The target is a protein from Thermococcaceae that contains a dinitrogenase iron-molybdenum cofactor biosynthesis domain. Its site centers on a loop running from Thr8 to Phe15, where positive Arg9 lies near negative Asp13 and Asp14. Gln24, the strand from Asp39 to Val42, Met96 and Thr98 flank it.

Target sequence: MHIVVATTRGGLDDFVSQHFGRAQTFTVVDVDESGNITDVRVVPNPAHSAPRAAGIQAAQFCIDNGANAVIAGTFGPNASQVLQTAGIKFISVPPMMTVEQAIKTFLHEEL

Starting antibody Fv: VH: QVQLQESGPGLVAPSQSLSITCTVSGFSITNKDINWVRQPPGKGLEWLGMIINEFQPSYNSALKSRLSISKDNSKSQVFLKMNSLHTDDTARYYCARQRRAGLLYWGQGTTVTVSS VL: DIVLTQSPASLSASVGETVTITCRASGNIDNKLAWYQQKQGKSPQLLVYYASRLADGVPSRFSGSGSGTQYSLKINSLQPDDFGSYYCQHSYNQPSTFGGGTKLEIK

Here is the predicted structure of the unmutated complex.
């Protein structure tokens, strides 16, 4: 399972970014069938500097990278629509939640 | 109990390389954010770089051409290598773990002196 | 690269006084600012993370504040143990830069 989390610095120890579309990076977390984290990658968000439609571009980037779920503080209506149409689950989390905490909370609720 | 401990060469000649090992206990370093920071005598802190995934180290922009950071998760070790040493590289070298937008756990540091 | 400008570079104060140290970022760092205390000959210790959250075990006389590009560390009722050097650092992106430091000396 590929879970994509909006971040700035990135990694499990970083906080989830408040806004999905213009996040500086995405932290891509791979999780096995037992719920164990098997890999953590930090990739630049190409939509961060987009002149327009950053939310749509960020959502499309997540689709193209095979995301099963996406986590951020908030999602705009355009990003939400693209993710929903693609069948990708997207989850808003409260401020001050680390990537690791968000992944664990998501996995607990899905299992 | 979390502990990071740096081990380095002490004294190194100019133009040579230094290698420092950060040995970690109390948590798994796998996919964790480990950083290197140095401090020249009487001066401030300088971030050198970091590693999370063994394939994605990041470096200080000014030192990038001379730095290499790697890790061995099974040995709980993170490595710093710096090539082409100058006397200005004389400093105390620290490894530290990043958590929640801060370097929460620091090693004691190891002093490296670059001198003829 | 984001540059942190820390001021003052040095500060003299008496026990019981209140002091404020400032850190200005050259770009928005989204509250991903930490403050460290370093006593001479020791490793830095985290005081504040995420601009305003105290690290575990840090006395409540320390407080962090700010947002965007402007941040401050305030120390109320200075104790003898509070003298040393203080650094700000951002972890917004890479490189993760430090401020130049503030040396806090007893008057």
């Amino acid at each position: 399972m590929h879970i994509v989390v909006a971040t700035t610095r990135g990694g499990l120890d970083d906080f989830v970014s408040q806004h999905f579309g213009r996040a500086q990076t995405f932290t891509v977390v791979d999780v096995d069938e037992s719920g164990n984290i098997t890999d953590v990658r930090v990739v630049p968000n190409p939509a961060h500097s987009a002149p327009r439609a950053a939310g749509i571009q960020a959502a499309q980037f997540c689709i193209d990278n095979g995301a099963n779920a996406v986590i951020a503080g908030t999602f705009g209506p355009n990003a939400s629509q693209v993710l929903q149409t693609a069948g990708i689950k997207f989850i808003s989390v409260p401020p001050m939640m680390t990537v690791e905490q968000a992944i664990k909370t998501f996995l607990h609720e899905e299992l | 109990q979390v502990q990071l401990q740096e081990s380095g060469p002490g004294l190194v000649a100019p133009s040579q390389s230094l290698s420092i090992t950060c040995t970690v206990s109390g948590f798994s370093i796998t996919n964790k954010d480990i950083n290197w920071v140095r401090q020249p005598p009487g001066k401030g802190l300088e971030w050198l770089g970091m590693i999370i995934n063994e394939f994605q180290p990041s470096y200080n922009s000014a030192l990038k051409s001379r730095l290499s950071i790697s890790k061995d998760n099974s040995k709980s070790q993170v490595f710093l290598k710096m090539n082409s040493l100058h006397t200005d590289d004389t400093a105390r070298y620290y490894c530290a773990r990043q958590r929640r937008a801060g370097l929460l756990y620091w090693g004691q540091g190891t002093t490296v002196t670059v001198s003829s | 690269d984001i540059v942190l400008t820390q001021s003052p570079a040095s500060l003299s104060a008496s026990v019981g006084e209140t002091v404020t140290i400032t850190c200005r970022a050259s770009g928005n760092i989204d509250n991903k600012l930490a403050w460290y205390q370093q006593k001479q000959g020791k490793s830095p210790q985290l005081l504040v993370y995420y601009a305003s959250r105290l690290a575990d075990g840090v006395p409540s006389r320390f407080s962090g504040s700010g947002s965007g590009t402007q941040y401050s560390l305030k120390i109320n009722s200075l104790q003898p143990d509070d003298f040393g050097s203080y650094y700000c650092q951002h972890s917004y992106n890479q490189p993760s830069t430090f401020g130049g430091g503030t040396k806090l000396e007893i008057k």

Antibody residues carry H: or L: for the heavy or light chain and are numbered sequentially along each; unprefixed residues are the target's. All structures and outcomes here are model predictions, so experiments might show something different. Each candidate is built on, and compared with, the incumbent, the best design so far.

## Candidate 1: heavy position 56

In CDR-H2, H:Gln56 hydrogen-bonds to the backbone of Val42. What does H:Q56Y do?

Prediction: Computed binding goes down sharply, and no reliable complex emerges. The lost hydrogen bond may matter, but there are no new contacts to check that against.

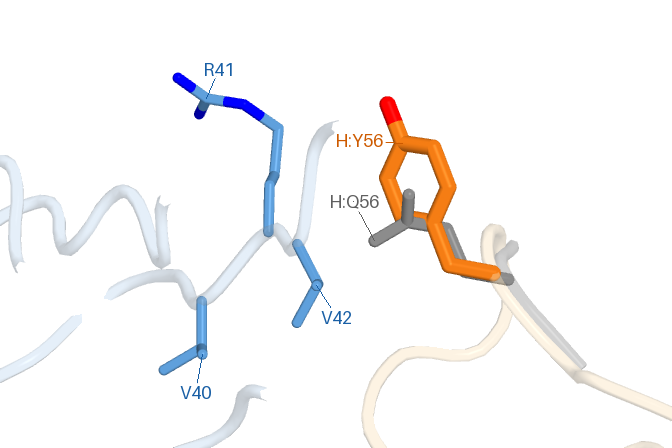
H:Q56Y beside Val40, Arg41 and Val42, with the old side chain gray, the new one orange and target residues blue. Only one of the repeated predictions is pictured each time, with dashes for its possible hydrogen bonds; the text goes by what most predictions agree on, which may be fewer bonds.

## Candidate 2: light position 94

L:Gln94 in CDR-L3 only grazes Arg9. How does L:Q94N fare?

Prediction: It comes out ahead and becomes the incumbent. L:Asn94 hydrogen-bonds to Arg9, probably because the shorter side chain places its amide better.

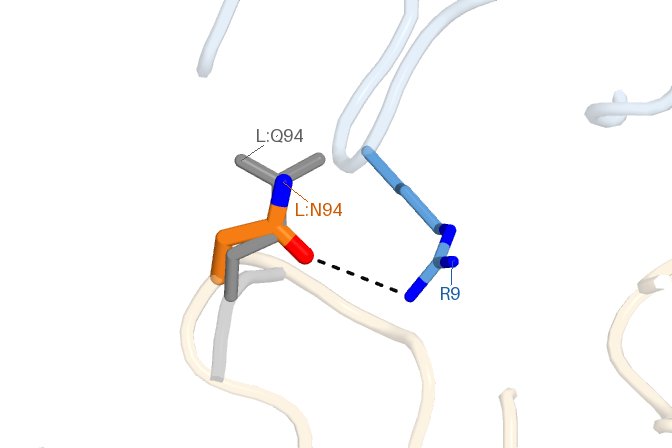
L:Q94N beside Arg9.

## Candidate 3: heavy position 56 again

H:Gln56 still bonds to the Val42 backbone. What does H:Q56Y do with L:Asn94 present?

Prediction: Computed binding is about unchanged, and the incumbent stays. The tyrosine just brushes Val42, while H:Asp33 gains a backbone hydrogen bond to Asp13 and H:Arg99 loses its salt bridge there. The glutamine's bond therefore seems dispensable in this background.

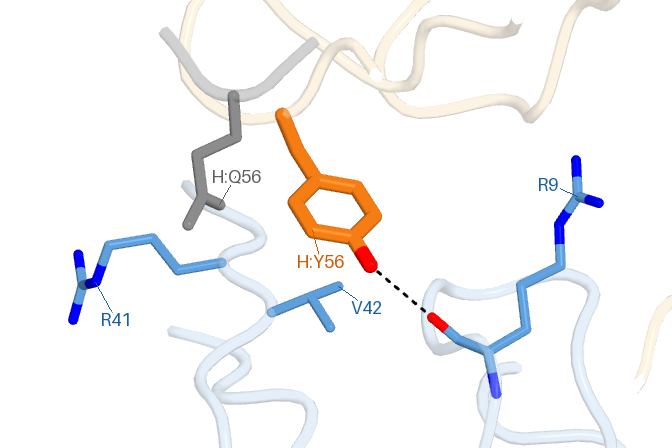
H:Q56Y with Arg9, Arg41 and Val42.

## Candidate 4: three loops

H:Asp33 salt-bridges Arg9, which L:Ser91 grazes. H:Ile52 lightly touches Gly10, Gly11, Val40 and Val42, and H:Gln56 bonds to the Val42 backbone. What follows from H:D33R + H:I52E + H:Q56T + L:S91Y?

Prediction: The set is computed to be highly unfavorable, with no dependable pose. Putting a positive charge opposite Arg9 is a plausible cause, though no mutation is isolated.

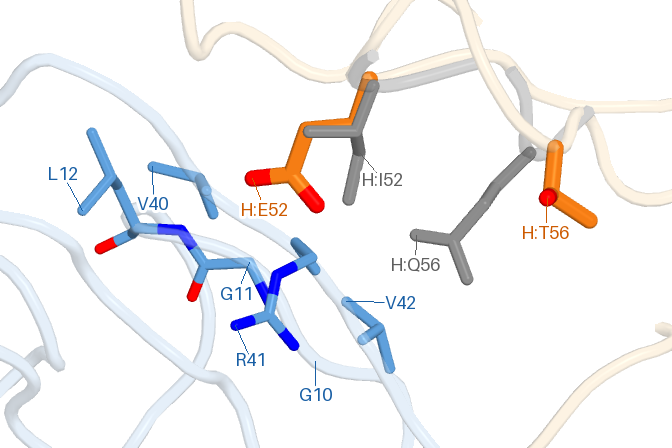
H:I52E and H:Q56T laid onto the earlier pose, near Gly10 to Leu12 and Val40 to Val42.

## Candidate 5: heavy position 101

H:Ala101 in CDR-H3 makes light contact with Phe15. What is the effect of H:A101L?

Prediction: Computed binding goes down. Leucine packs against Asp14 and Phe15, and H:Asn31 and H:Ile52 gain strand contacts. However, H:Gln98 stops packing on Arg9, and H:Arg100 loses both its Phe15 contact and its backbone bond to Asp13. The extra bulk seems to displace CDR-H3.

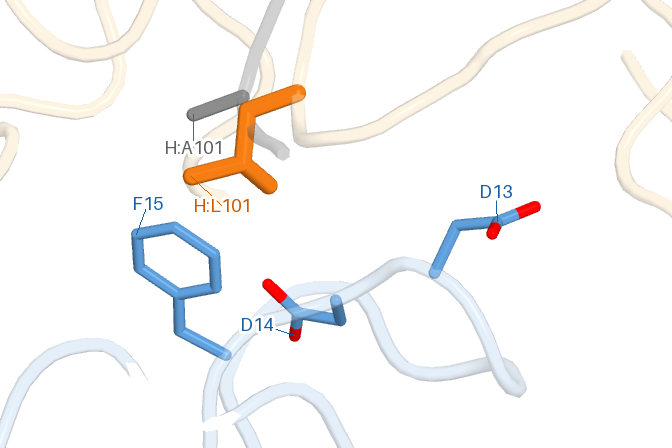
H:A101L with Asp13, Asp14 and Phe15.

## Candidate 6: light position 92

L:Tyr92 in CDR-L3 rests against Thr8 and Gln24, hydrogen-bonds to Gln24, and bonds through its backbone to Thr8 and Arg9. What about L:Y92R?

Prediction: It is predicted to be severely damaging, leaving no trustworthy pose. A flexible, charged chain may be a poor substitute for the ring, especially near Arg9.

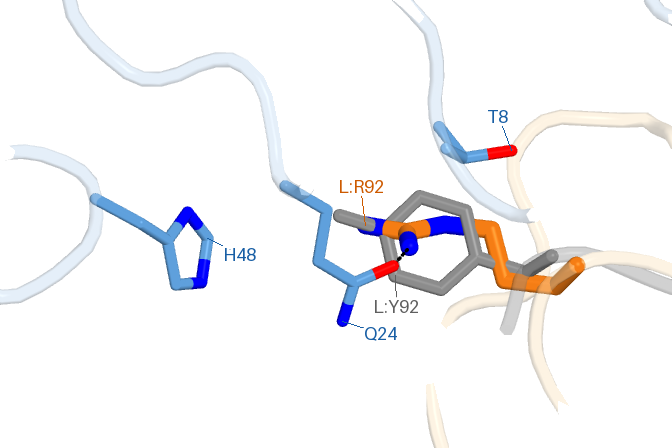
L:Y92R with Thr8, Gln24 and His48.

## Candidate 7: CDR-H1 and CDR-H3

H:Asp33 pairs with Arg9 and H:Gln98 lies against it, while H:Arg97 and H:Arg99 salt-bridge Asp13. How does H:D33L + H:R97H + H:Q98W + H:R99T compare?

Prediction: It falls far behind, and the model cannot place it with confidence. Removing the charged partners of both Arg9 and Asp13 is the likely reason, though the bulky tryptophan could contribute.

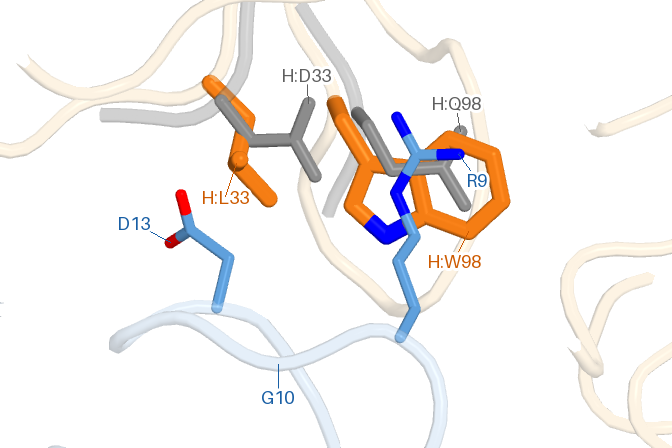
H:D33L and H:Q98W laid onto the earlier pose, with Arg9, Gly10 and Asp13.

## Candidate 8: light position 92 again

L:Tyr92 contacts Thr8, Arg9 and Gln24. What happens with L:Y92H?

Prediction: The candidate is inferior by the score. Histidine keeps all the same contacts, so they do not explain the drop. Its smaller, more polar ring may cover this surface less well.

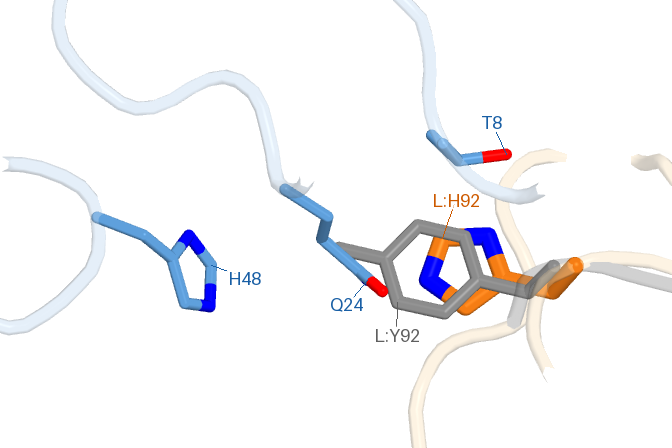
L:Y92H with Thr8, Gln24 and His48.

## Candidate 9: both chains

H:Asn53 bonds to the Val40 backbone, H:Arg97 pairs with Asp13, L:Tyr50 covers Phe15 and Met96, and L:Tyr92 covers Thr8 and Gln24. Where does H:N53Q + H:R97Y + L:Y50V + L:Y92N land?

Prediction: It comes out behind. H:Gln53 trades the hydrogen bond for packing on Gly11, Leu12 and Val40, and H:Tyr97 makes no lasting contact. L:Val50 keeps its partners, while L:Asn92 keeps the hydrogen bonds without the packing. H:Asp33 also loses its Arg9 salt bridge and sits near the like-charged Asp13, so poorer charge pairing may be responsible.

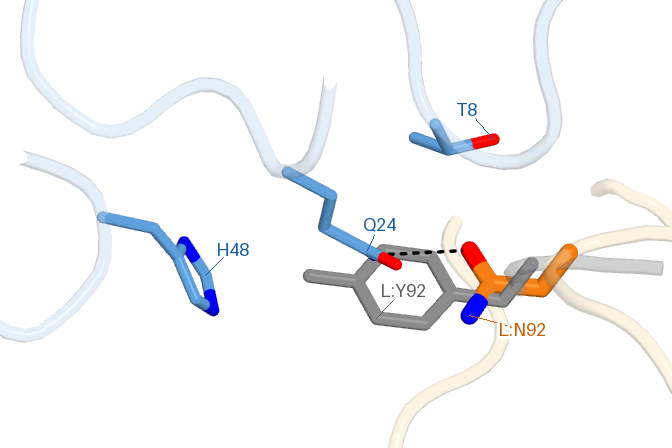
L:Y92N with Thr8, Gln24 and His48.

## Candidate 10: light positions 91 and 94

L:Ser91 grazes Arg9, and L:Asn94 hydrogen-bonds to it. What comes of L:S91L + L:N94S?

Prediction: Computed binding drops steeply, with no credible pose. The pair may crowd Arg9 while depriving it of a polar partner.

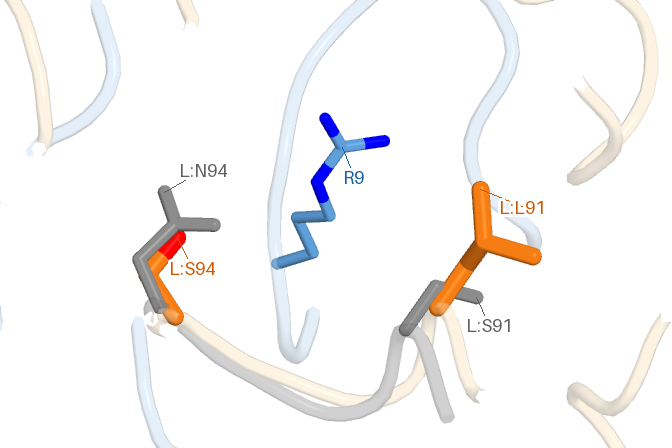
L:S91L and L:N94S around Arg9.

## Candidate 11: light position 94 alone

L:Asn94 bonds to Arg9. What does L:N94S do by itself?

Prediction: It is computed to be unfavorable. Serine makes no steady contact and is probably too short, so asparagine suits this position better than either alternative tried. The steeper fall in candidate 10 suggests that L:S91L adds harm of its own.

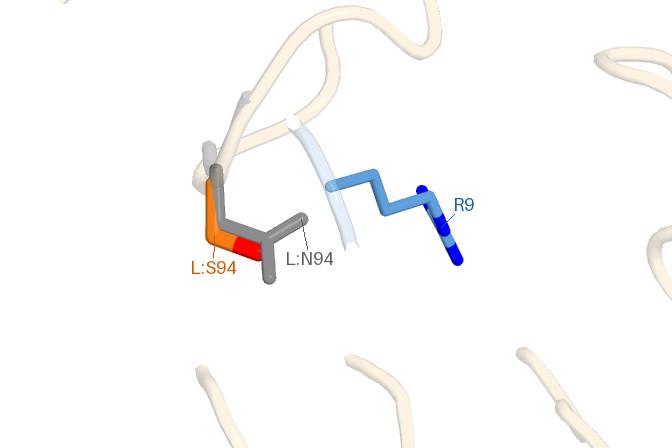
L:N94S beside Arg9.

## Candidate 12: charges and tyrosines

H:Asp33 and H:Arg97 salt-bridge Arg9 and Asp13, respectively. L:Tyr92 lies on Thr8 and Gln24, while framework residue L:Tyr49 has no stable contact. How does H:D33A + H:R97E + L:Y49S + L:Y92F perform?

Prediction: It is far inferior by the score and yields no reliable complex. Losing both salt bridges and setting glutamate near Asp13 could account for this, but the tyrosine mutations cannot be judged separately.

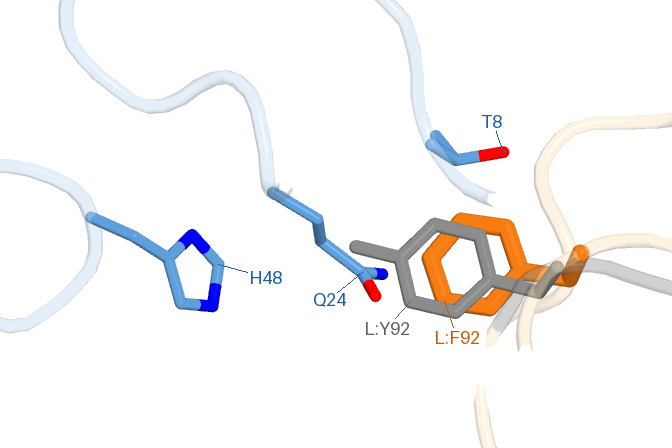
L:Y92F with Thr8, Gln24 and His48.

## Candidate 13: CDR-H3 and CDR-L3

H:Arg99 packs and pairs with Asp13, and L:Tyr92 rests on Thr8 and Gln24. What does H:R99K + L:Y92D bring?

Prediction: The pair is predicted to be damaging. Lysine touches Asp13 without a salt bridge, and aspartate retains the hydrogen bonds but stops packing against Gln24. Either loss could matter.

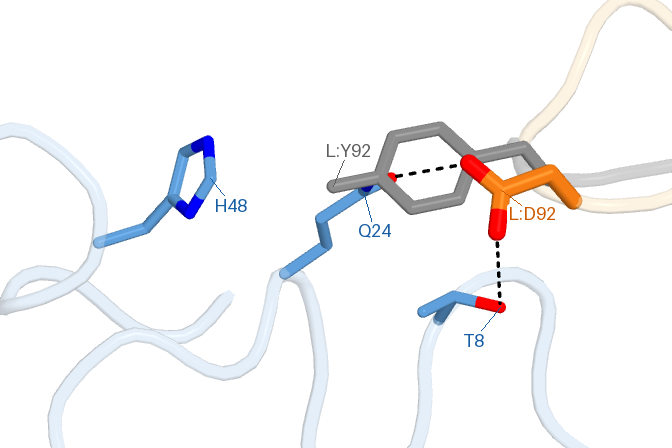
L:Y92D with Thr8, Gln24 and His48.

## Candidate 14: four aromatic residues

H:Asn35 hydrogen-bonds to Arg9, H:Gln98 packs against it and L:Ser91 brushes it, while H:Lys32 grazes Asp13. What results from H:K32H + H:N35Y + H:Q98W + L:S91Y?

Prediction: The combination is computed to be strongly unfavorable, and its pose is uncertain. Three large rings probably leave Arg9 too little room.

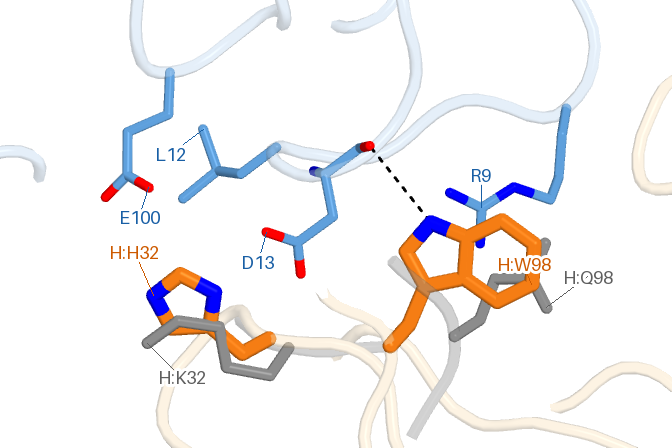
H:Q98W and H:K32H with Arg9, Leu12, Asp13 and Glu100.

## Candidate 15: CDR-H1 and the light framework

H:Asn31 rests against Val40, and L:Tyr49 has no steady partner. How does H:N31Y + L:Y49F fare?

Prediction: Computed binding goes up greatly, making this the incumbent. H:Tyr31 spreads over Leu12 and Ile37 to Val40 and hydrogen-bonds to the Thr38 backbone, while L:Phe49 just reaches Met96. H:Asp33 gains contacts with Asp13, although the H:Arg99 salt bridge and the L:Tyr92 bond to Gln24 disappear. A broad ring on this partly hydrophobic patch is the likelier source of the gain, but neither mutation is tested alone.

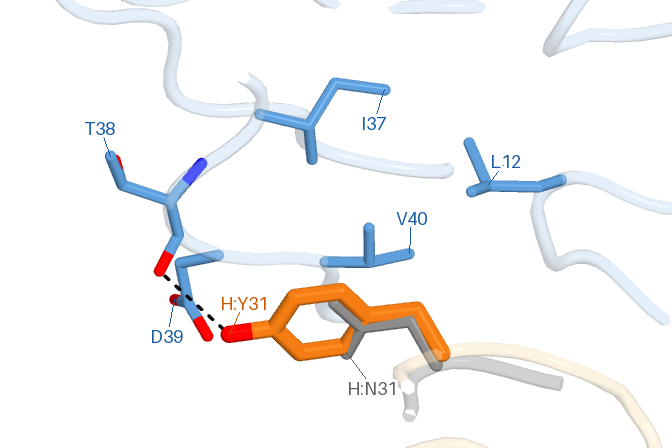
H:N31Y with Leu12, Ile37, Thr38, Asp39 and Val40.

## Candidate 16: light position 91

L:Ser91 lies at the edge of contact with Arg9. What does L:S91E do?

Prediction: It comes out behind. Glutamate packs against Arg9 and forms a salt bridge, and L:Tyr92 regains its Gln24 bond, while H:Asp33 stops packing on Asp13. These contacts hardly explain the decline. Burying a larger, charged group may cost more than the bridge returns.

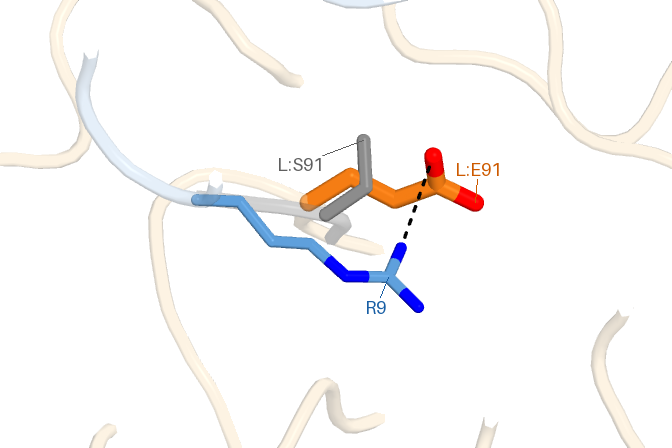
L:S91E beside Arg9.

## Candidate 17: light position 30

L:Asp30 in CDR-L1 has no lasting contact with the target. What is the effect of L:D30K?

Prediction: Computed binding goes down. Lysine makes no steady contact either, so any explanation is indirect, perhaps involving overall charge or loop shape.

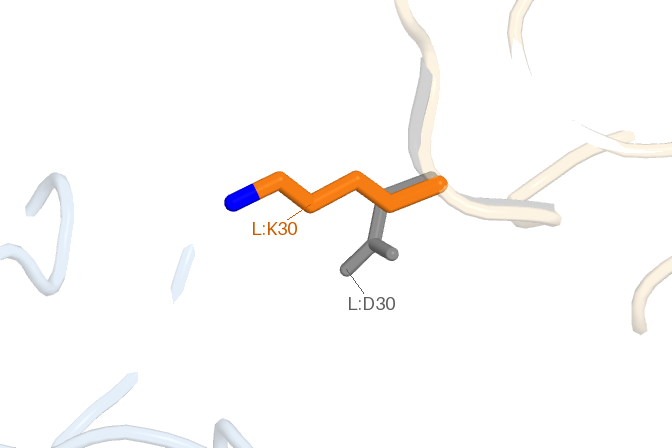
L:D30K, with no target residue close enough to be drawn.

## Candidate 18: CDR-H1, CDR-H2 and CDR-L3

H:Lys32 grazes Asp13 and Glu100, H:Gln56 bonds to the Val42 backbone, and H:Pro57 has no stable contact. L:Tyr92 packs on Thr8 and Gln24, with backbone bonds to Thr8 and Arg9. What about H:K32R + H:Q56Y + H:P57K + L:Y92F?

Prediction: The set is predicted to be advantageous and replaces the incumbent. H:Arg32 salt-bridges both Asp13 and Glu100, and H:Tyr56 now packs on Val42 and bonds to the Arg9 backbone. H:Lys57 finds no partner, L:Phe92 preserves the tyrosine's contacts, and H:Asp33 loses its hold on Asp13. Arginine's broad charged tip plausibly helps by spanning two acids, but no single mutation can be credited.

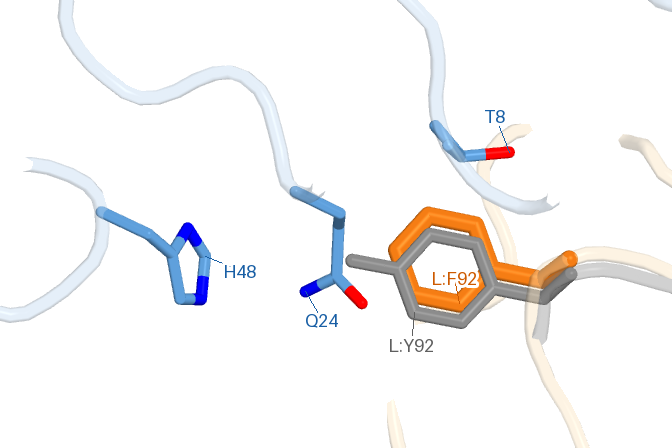
L:Y92F with Thr8, Gln24 and His48.

Candidate 18 is the overall best, far ahead of the start in the prediction and with a confidently modelled interface. It carries H:N31Y + H:K32R + H:Q56Y + H:P57K + L:Y49F + L:Y92F + L:Q94N.

Final sequence: VH: QVQLQESGPGLVAPSQSLSITCTVSGFSITYRDINWVRQPPGKGLEWLGMIINEFYKSYNSALKSRLSISKDNSKSQVFLKMNSLHTDDTARYYCARQRRAGLLYWGQGTTVTVSS VL: DIVLTQSPASLSASVGETVTITCRASGNIDNKLAWYQQKQGKSPQLLVFYASRLADGVPSRFSGSGSGTQYSLKINSLQPDDFGSYYCQHSFNNPSTFGGGTKLEIK

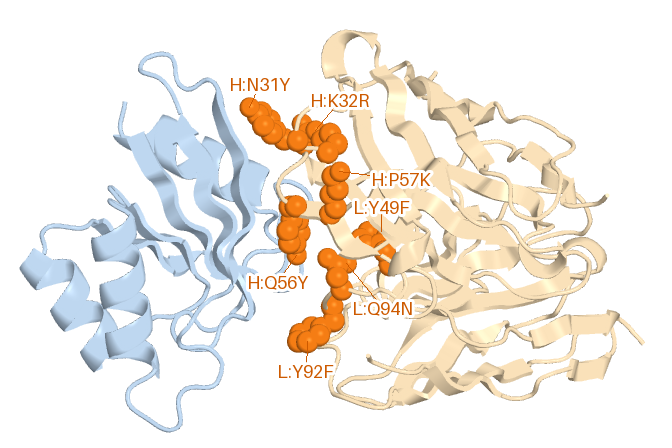
The final complex, with the target pale blue, the binder pale orange and the side chains that differ from the start as orange spheres.

Against this target, the predictions favor a snug, largely polar pocket for Arg9: an acid at H:33, amides at H:35, H:98 and L:94, and a small residue at L:91. The acidic residues call for positive partners, with H:Arg32 and H:Arg97 at Asp13, H:Arg32 also reaching Glu100, and L:Lys32 at Asp14.

Around this core, the favored design uses aromatic rings: H:Tyr31 along Ile37 to Val40, H:Tyr56 on Val42, L:Tyr50 over Phe15 and Met96, and phenylalanine or tyrosine at L:92 against Thr8 and Gln24. Support for several of these comes only from contacts or combined mutations.

The predictions argue against removing the charge pairs, crowding Arg9, enlarging H:Ala101 to leucine, making L:30 positive, or putting charged or smaller polar residues at L:92. They also show that an added contact, even a salt bridge, need not raise computed binding.